# Interface determinants of a nanobody against a ricin B lectin domain-containing protein

A single leucine on a surface strand, gripped by three binder side chains at once, was the most distinctive feature of this site. It belongs to the ricin B lectin domain-containing protein of *Dendrothele bispora*, of which the chain studied may be only one domain.

Target sequence: MSTDAHVALPPGIYSVRSSESTPRGLVNPSSDGAQFYVATVNTASLNQQFLINGIGTFTAMDTASFAFATLPSVVNALVTRANTEEGWIINVQKNPNGTFTGPIMTKDTKKNYWGLNGNNVQLQDSPYNWTFVLL

The binder was a nanobody, numbered here sequentially along the chain rather than by an antibody scheme.

Starting nanobody: DVQLVESGGGLVQAGGSLGLSCAASGTIFNVYVMGWYRQAPGKQREMVATSMNDGTTQYADSAKGRFTISRDNAKNTVYLQMNSLKPEDTAVYYCNYLSISGSRRASLYWGQGTQVTVSS

Computed backbone of the complex, before any changes:
């Protein structure tokens, strides 16, 4: 029997949280080209608010910049603030509390996922779950 | 360049209704998101409602069932109808627009804000 109900993440403005025991919030860095990172959740901070559209583009609500990794995507590539649009595959399960959980996968290769190295977001070859909180 | 101007704010009694509008001056293309934020004294600015060009809307929990966002793309205008107002809705309300230009650069615009005061 199957209870798995993965769906594409609905478009919306989200706080994006790590799956650590104390979740941290995804942060758009202050400089073009700088690496995305996680920090203490603050949903009022515009740099922790992300418009995620139907093709999986992350647009940060503080700068209108995007989450990007240089193509072709590879393990350990950095996820950075950029003015270059990139779509990501985000298939999630809806949680009972109304949030969504799932990995963020590269669209070009379908082989790599957002993960954490310390505070910093980079690509890895195994799934890592993020929690998407609709604001 | 582009300027957003809110209107419709004012003083209203609790339980009352108020309609806000926000219009863009100047040339703006491909407005993807039109939204409303608010900031009460001593609090951080918070999202109230957003409207995406595909018809998707999003509301803060405090606004659901009471507030309705709508937009007129031909006029580059966004509206917020606020019903069943409470004193805790007292805030400066800001509109914002996110556009994506033909050069694929996203731009974010904010209005100057309009005061809404709800008396008990």
């Amino acid at each position: 029997m199957s209870t798995d109900a993965h769906v594409a993440l609905p478009p919306g403005i989200y706080s994006v949280r790590s799956s650590e025991s104390t979740p941290r919030g995804l942060v758009n860095p202050s400089s073009d080209g700088a690496q995305f990172y996680v920090a203490t959740v603050n949903t009022a901070s515009l740099n922790q608010q992300f418009l995620i559209n139907g093709i999986g583009t992350f647009t940060a609500m503080d700068t209108a910049s995007f989450a990007f990794a240089t193509l072709p995507s590879v393990v350990n590539a950095l996820v950075t603030r950029a003015n270059t649009e990139e779509g990501w595959i985000i298939n999630v399960q809806k949680n009972p509390n109304g949030t969504f959980t799932g990995p963020i996968m590269t669209k070009d290769t379908k082989k790599n996922y957002w993960g954490l190295n310390g505070n910093n977001v980079q690509l890895q070859d195994s799934p890592y779950n993020w929690t998407f909180v609709l604001l | 360049d582009v300027q957003l101007v809110e209107s419709g704010g004012g003083l209203v009694q609790a339980g009352g209704s108020l309609g806000l509008s926000c219009a863009a001056s100047g040339t703006i293309f491909n407005v993807y998101v039109m939204g409303w934020y608010r900031q009460a004294p001593g609090k951080q600015r918070e999202m109230v409602a957003t409207s995406m060009n595909d018809g998707t809307t999003q509301y803060a929990d405090s606004a659901k069932g009471r507030f309705t966002i709508s937009r007129d793309n031909a006029k580059n205008t966004v509206y917020l109808q606020m019903n069943s107002l409470k004193p805790e809705d007292t805030a400066v309300y800001y509109c914002n627009y996110l556009s994506i230009s033909g050069s694929r650069r996203a731009s974010l615009y904010w209005g100057q804000g309009t005061q809404v005061t709800v008396s008990s």

The leucine is target Leu51. In the starting model, binder Tyr32 and Val33 from CDR1 and Met52 from CDR2 all rested against it. Around it, CDR2 reached target Pro11, Gly12 and Ile13, while CDR3 covered Thr59, Ala64, Phe66 and the loop at Met61 and Asp62. Binder Arg105 bonded to target Asn83, and framework residues Tyr37, Gln44, Met47 and Trp110 held the rim near target Leu46 and Leu135.

Every structure and every binding comparison below was calculated, not measured. Whether any of these designs binds in reality is unknown. Each variant was built from the best design so far and compared with it.

## CDR1 at Leu51 and CDR3 at the Met61 loop

The first variant changed tyrosine 32 to histidine. In CDR1, Tyr32 had laid its ring against target Leu51 and Asn53. The variant underperformed in silico by a wide margin, and the starting design was kept. The model did not settle on a trustworthy pose for His32, so the contacts could not explain the size of the drop.

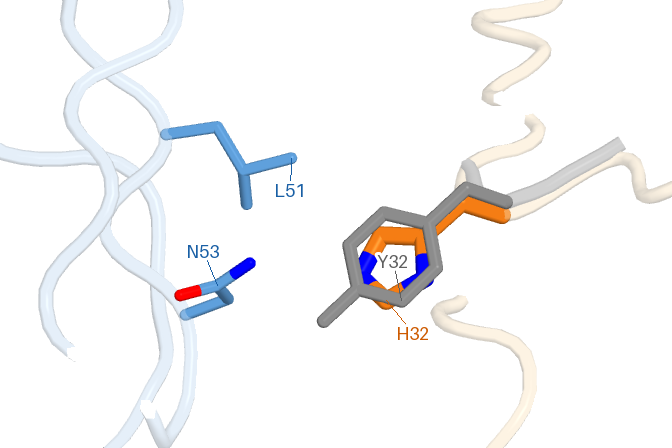
Close-up of tyrosine 32 to histidine, with the old side chain in gray, the new one in orange and target Leu51 and Asn53 in blue. Dashes in these pictures mark polar contacts in a single prediction; only those that persist from model to model count as bonds in the text.

The next variant turned to CDR3, with leucine 108 to phenylalanine. Leu108 had sat against target Met61 and Asp62. This swap also underperformed far below the best design so far in silico, which stayed unchanged. No reliable placement emerged for Phe108; its larger, aromatic side chain may have been harder to accommodate than leucine.

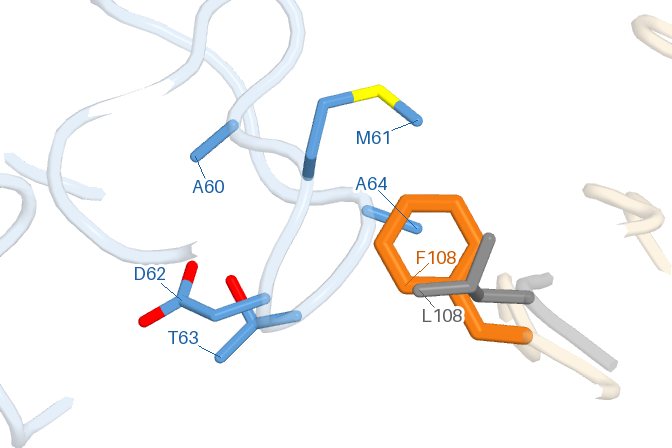
Close-up of leucine 108 to phenylalanine, with target Ala60, Met61, Asp62, Thr63 and Ala64.

A double variant combined tyrosine 32 to phenylalanine with asparagine 96 to aspartate. Tyr32 again began against target Leu51 and Asn53, while Asn96, in CDR3, only grazed Met61. In silico the pair underperformed heavily and was not carried forward. Neither new residue was placed with confidence. The first swap removed a hydroxyl and the second added a negative charge, but the result could not be divided between them.

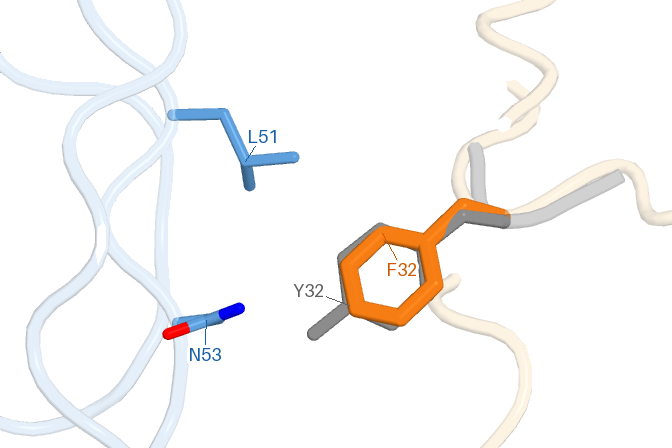
Close-up of tyrosine 32 to phenylalanine, with target Leu51 and Asn53.

Leucine 108 to histidine came next, at the same CDR3 position that had contacted target Met61 and Asp62. It, too, underperformed by a large margin in silico, leaving the best design so far as it was. His108 had no dependable modelled position. Histidine is more polar than leucine, which probably suited the neighborhood of Met61 less well.

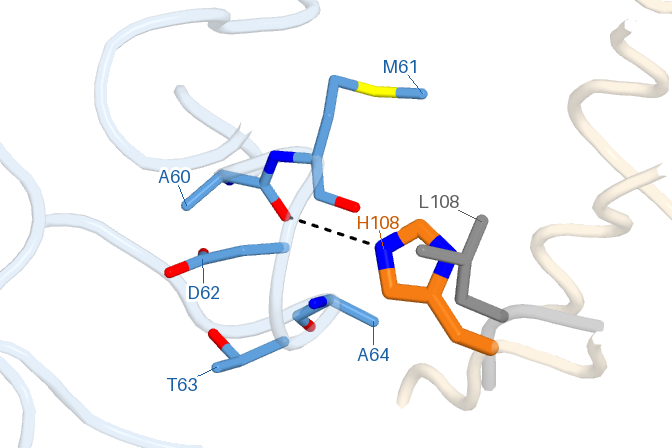
Close-up of leucine 108 to histidine, with target Ala60, Met61, Asp62, Thr63 and Ala64.

## CDR3 between Thr59 and Asn83

Here two CDR3 swaps were made together: leucine 98 to phenylalanine and arginine 105 to leucine. Leu98 had lain against target Thr59 and Ala64, and Arg105 had both hydrogen-bonded to and rested on Asn83. The double variant was far behind in silico, and the starting design remained the reference. Its pose was too uncertain to yield contacts. Leucine cannot replace arginine's charge or hydrogen bonding, a likely handicap, although the change at 98 may have contributed as much.

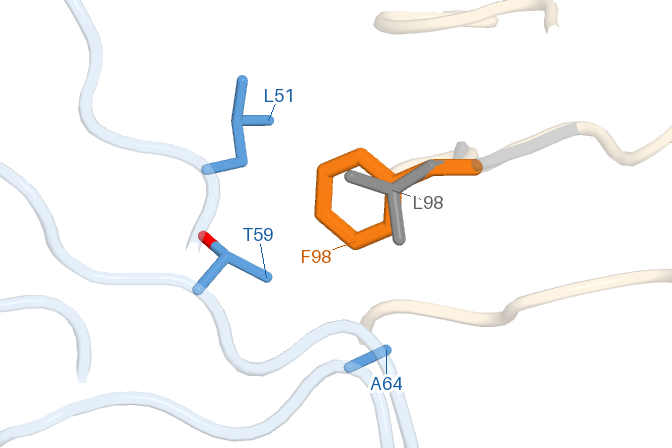
Close-up of leucine 98 to phenylalanine, laid onto the earlier design's pose, with target Leu51, Thr59 and Ala64.

## CDR1 position 33 against the strands

Valine 33 to leucine was a modest enlargement in CDR1. Val33 had touched only target Leu51. The variant strongly outperformed its parent in silico and became the best design so far. Leu33 kept Leu51 and added Ile13, so the likely benefit was a longer nonpolar side chain covering more of the nonpolar surface.

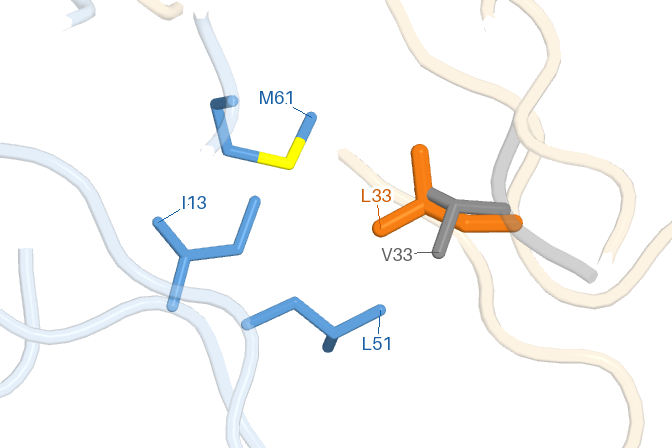
Close-up of valine 33 to leucine, with target Ile13, Leu51 and Met61.

From that design, leucine 33 was changed to isoleucine and leucine 108 to histidine. Leu33 had been resting on target Ile13 and Leu51, and Leu108 on Met61. Together the swaps underperformed very markedly in silico, so neither was retained. The model gave no firm position for either side chain. Polar His108 may again have been poorly matched to its surroundings, but the effect of Ile33 could not be isolated.

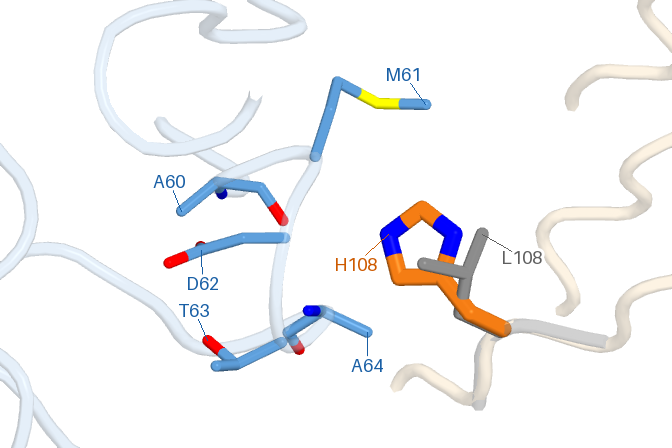
Close-up of leucine 108 to histidine, laid onto the earlier design's pose, with target Ala60, Met61, Asp62, Thr63 and Ala64.

Leucine 33 to proline was then examined alone, starting again from the Leu33 contacts with target Ile13 and Leu51. The variant fell far short in silico, and Leu33 stayed. Pro33 still met Leu51 but no longer reached Ile13, and binder Met52 lost its contact with target Pro11. Proline's smaller, ring-closed side chain probably covered less of the nonpolar patch.

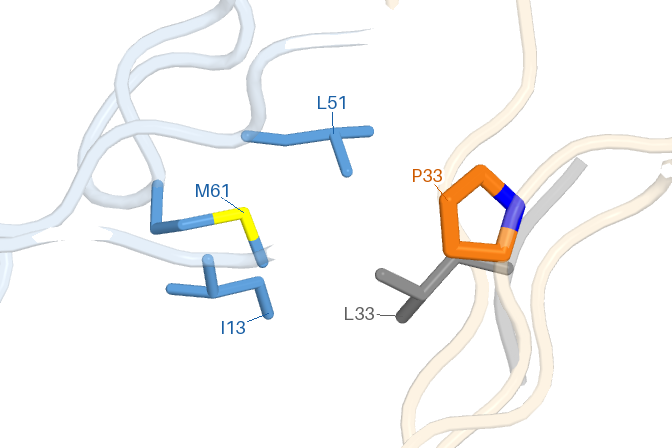
Close-up of leucine 33 to proline, with target Ile13, Leu51 and Met61.

## The CDR3 arm and the target loops

Two further CDR3 swaps were paired: isoleucine 100 to leucine and alanine 106 to glycine. Ile100 had made only a glancing contact with target Glu85, whereas Ala106 had rested on Ala64 and Phe66. The double variant outperformed in silico by a clear margin, and both swaps were carried forward. Leu100 held no lasting contact and Gly106 only brushed Ala64. Elsewhere, Arg105 gained a salt bridge with target Asp32 and a hydrogen bond to the backbone of Thr63, while the backbones of binder Ser103 and target Glu85 became hydrogen-bonded. Binder Met52 lost Pro11. Glycine's small size may have let CDR3 settle differently, but the credit could not be assigned to either swap.

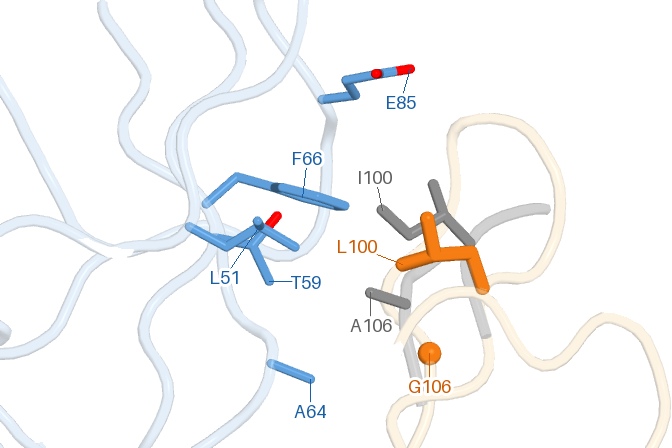
Close-up of alanine 106 to glycine and isoleucine 100 to leucine, with target Leu51, Thr59, Ala64, Phe66 and Glu85.

The next pair was serine 103 to aspartate and leucine 108 to phenylalanine. Ser103 had its backbone bond with target Glu85, and Leu108 now spanned Met61, Asp62, Thr63 and Ala64. The variant underperformed in silico, this time plainly rather than drastically, and was set aside. Asp103 kept no stable contact. Phe108 retained Met61, Thr63 and Ala64 but not Asp62; Arg105 lost its contacts with Thr63, and Trp110 lost Leu46. A negative charge near Glu85 was a plausible penalty, though it could not be separated from the change at 108.

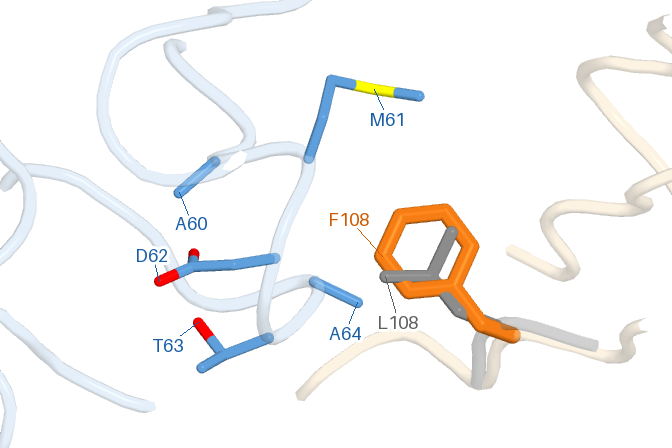
Close-up of leucine 108 to phenylalanine, with target Ala60, Met61, Asp62, Thr63 and Ala64.

Tyrosine 59 to serine and glycine 106 to serine were introduced together. Tyr59, in CDR2, had only skimmed target Leu135, and Gly106 had only brushed Ala64. In silico this combination was plainly outperformed by its parent, which was retained. Ser59 still skimmed Leu135, and Ser106 sat more firmly on Ala64, yet the Ser103–Glu85 backbone bond and Arg105's contacts with Thr63 disappeared. The bulkier residue at 106 may have disturbed CDR3, but the simultaneous change at 59 left that unproven.

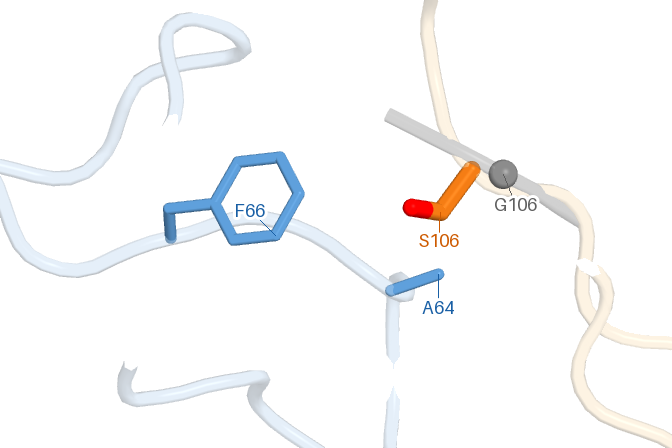
Close-up of glycine 106 to serine, with target Ala64 and Phe66.

## The CDR2 margin and the CDR1 edge

Tyrosine 59 to phenylalanine altered the same marginal CDR2 residue alone, where Tyr59 lightly met target Leu135. In silico it performed about on par with the best design so far, so it was not adopted. Phe59 made the same slight contact, suggesting that the tyrosine's hydroxyl mattered little there.

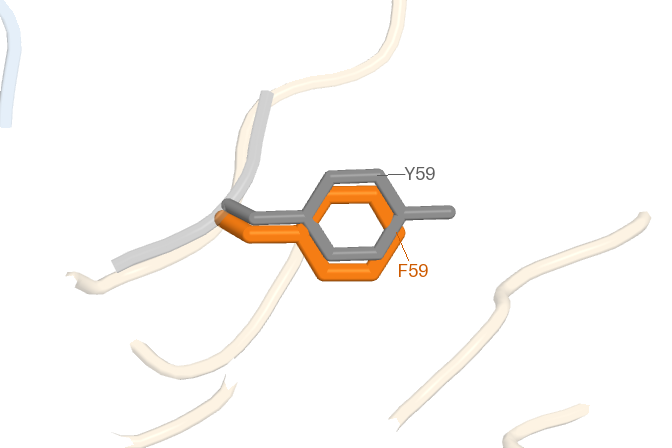
Close-up of tyrosine 59 to phenylalanine, with no target residue near enough to be drawn.

Tyrosine 32 to glutamate returned to CDR1, where Tyr32 now rested on target Leu51. This variant also ran level in silico, and Tyr32 was kept. Glu32 touched Leu51 and Asn53 only lightly. Binder Met52 exchanged Gly12 for Pro11, Gln58 lost its packing against Leu135, and the Ser103–Glu85 backbone bond was lost. These mixed changes did not explain the near-tie.

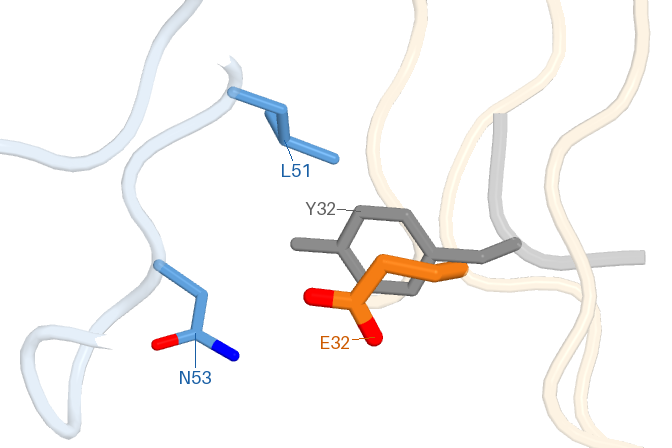
Close-up of tyrosine 32 to glutamate, with target Leu51 and Asn53.

## The arginine anchor and the CDR2 tip

Leucine 98 to arginine was paired with arginine 105 to leucine. Leu98 had been against target Thr59. Arg105 had formed a salt bridge with Asp32, hydrogen bonds to Asn83 and to the backbone of Thr63, and packing across Thr63, Ala64, Ser65 and Asn83, despite the like charge of nearby Arg81. The variant underperformed severely in silico and was not carried forward. The pose shifted: Arg98 merely grazed Ala64, Leu105 found no durable partner, and contacts by Leu33, Tyr37 and Gln44 were lost. Removing the positive charge opposite Asp32 was a likely cost, although the swap at 98 was also present.

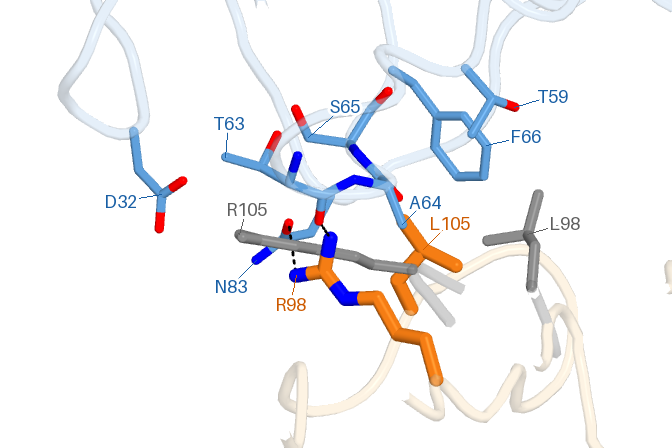
Close-up of arginine 105 to leucine and leucine 98 to arginine, with target Asp32, Thr59, Thr63, Ala64, Ser65, Phe66 and Asn83.

Methionine 52 to leucine changed the CDR2 residue then resting on target Gly12. The variant clearly outperformed the best design so far in silico and replaced it. Leu52 contacted Pro11 and Leu51, while Gln58 lost its packing on Leu135 and Leu108 lost Asp62. A nonpolar side chain meeting two nonpolar residues offered a reasonable explanation.

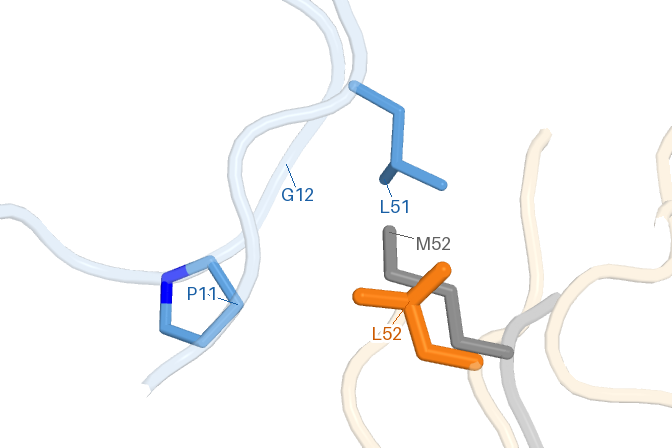
Close-up of methionine 52 to leucine, with target Pro11, Gly12 and Leu51.

## The resulting interface

That variant was the best overall. It combined Leu33, Leu52, Leu100 and Gly106, and it far outperformed the starting nanobody in silico, with a confidently predicted interface.

Final nanobody: DVQLVESGGGLVQAGGSLGLSCAASGTIFNVYLMGWYRQAPGKQREMVATSLNDGTTQYADSAKGRFTISRDNAKNTVYLQMNSLKPEDTAVYYCNYLSLSGSRRGSLYWGQGTQVTVSS

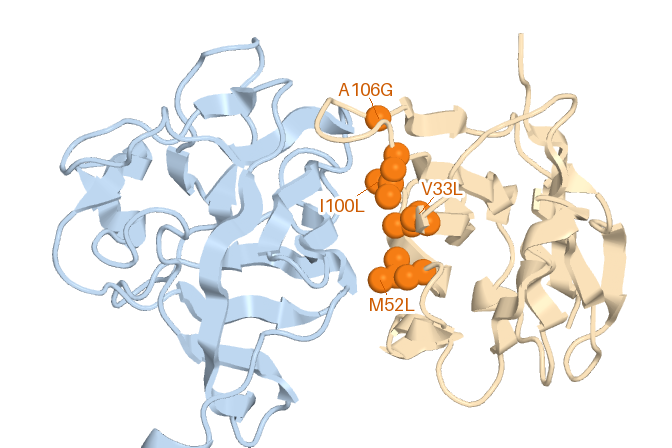
The whole final complex, with the target in pale blue, the binder in pale orange and the side chains that differ from the start as orange spheres.

## What this target wants from a binder

The predictions favored nonpolar side chains of the right shape over the patch formed by target Pro11, Ile13 and Leu51. Leucine was the best residue tried at binder position 33: valine reached less of the patch and proline fared far worse, while isoleucine was tested only beside a second swap. Leucine was also favored over methionine at position 52.

At position 108, near target Met61, the predictions favored leucine. Phenylalanine and histidine each did far worse alone, and neither appeared in an improved combination. Arginine at 105 was the main polar anchor, matching Asp32, Asn83 and the backbone of Thr63. Replacing it with leucine is best avoided, though both tests also altered Leu98, whose own importance remained unresolved.

Glycine at 106 accompanied a better CDR3 arrangement, and serine there accompanied a worse one, but both came with other swaps. Aspartate at 103, close to Glu85, carried similar doubt. Position 59 tolerated loss of its hydroxyl. Position 32 gave no simple rule: histidine did far worse in the starting design, yet glutamate was nearly neutral in a later one. The predictions therefore favored keeping tyrosine there, without showing it to be essential.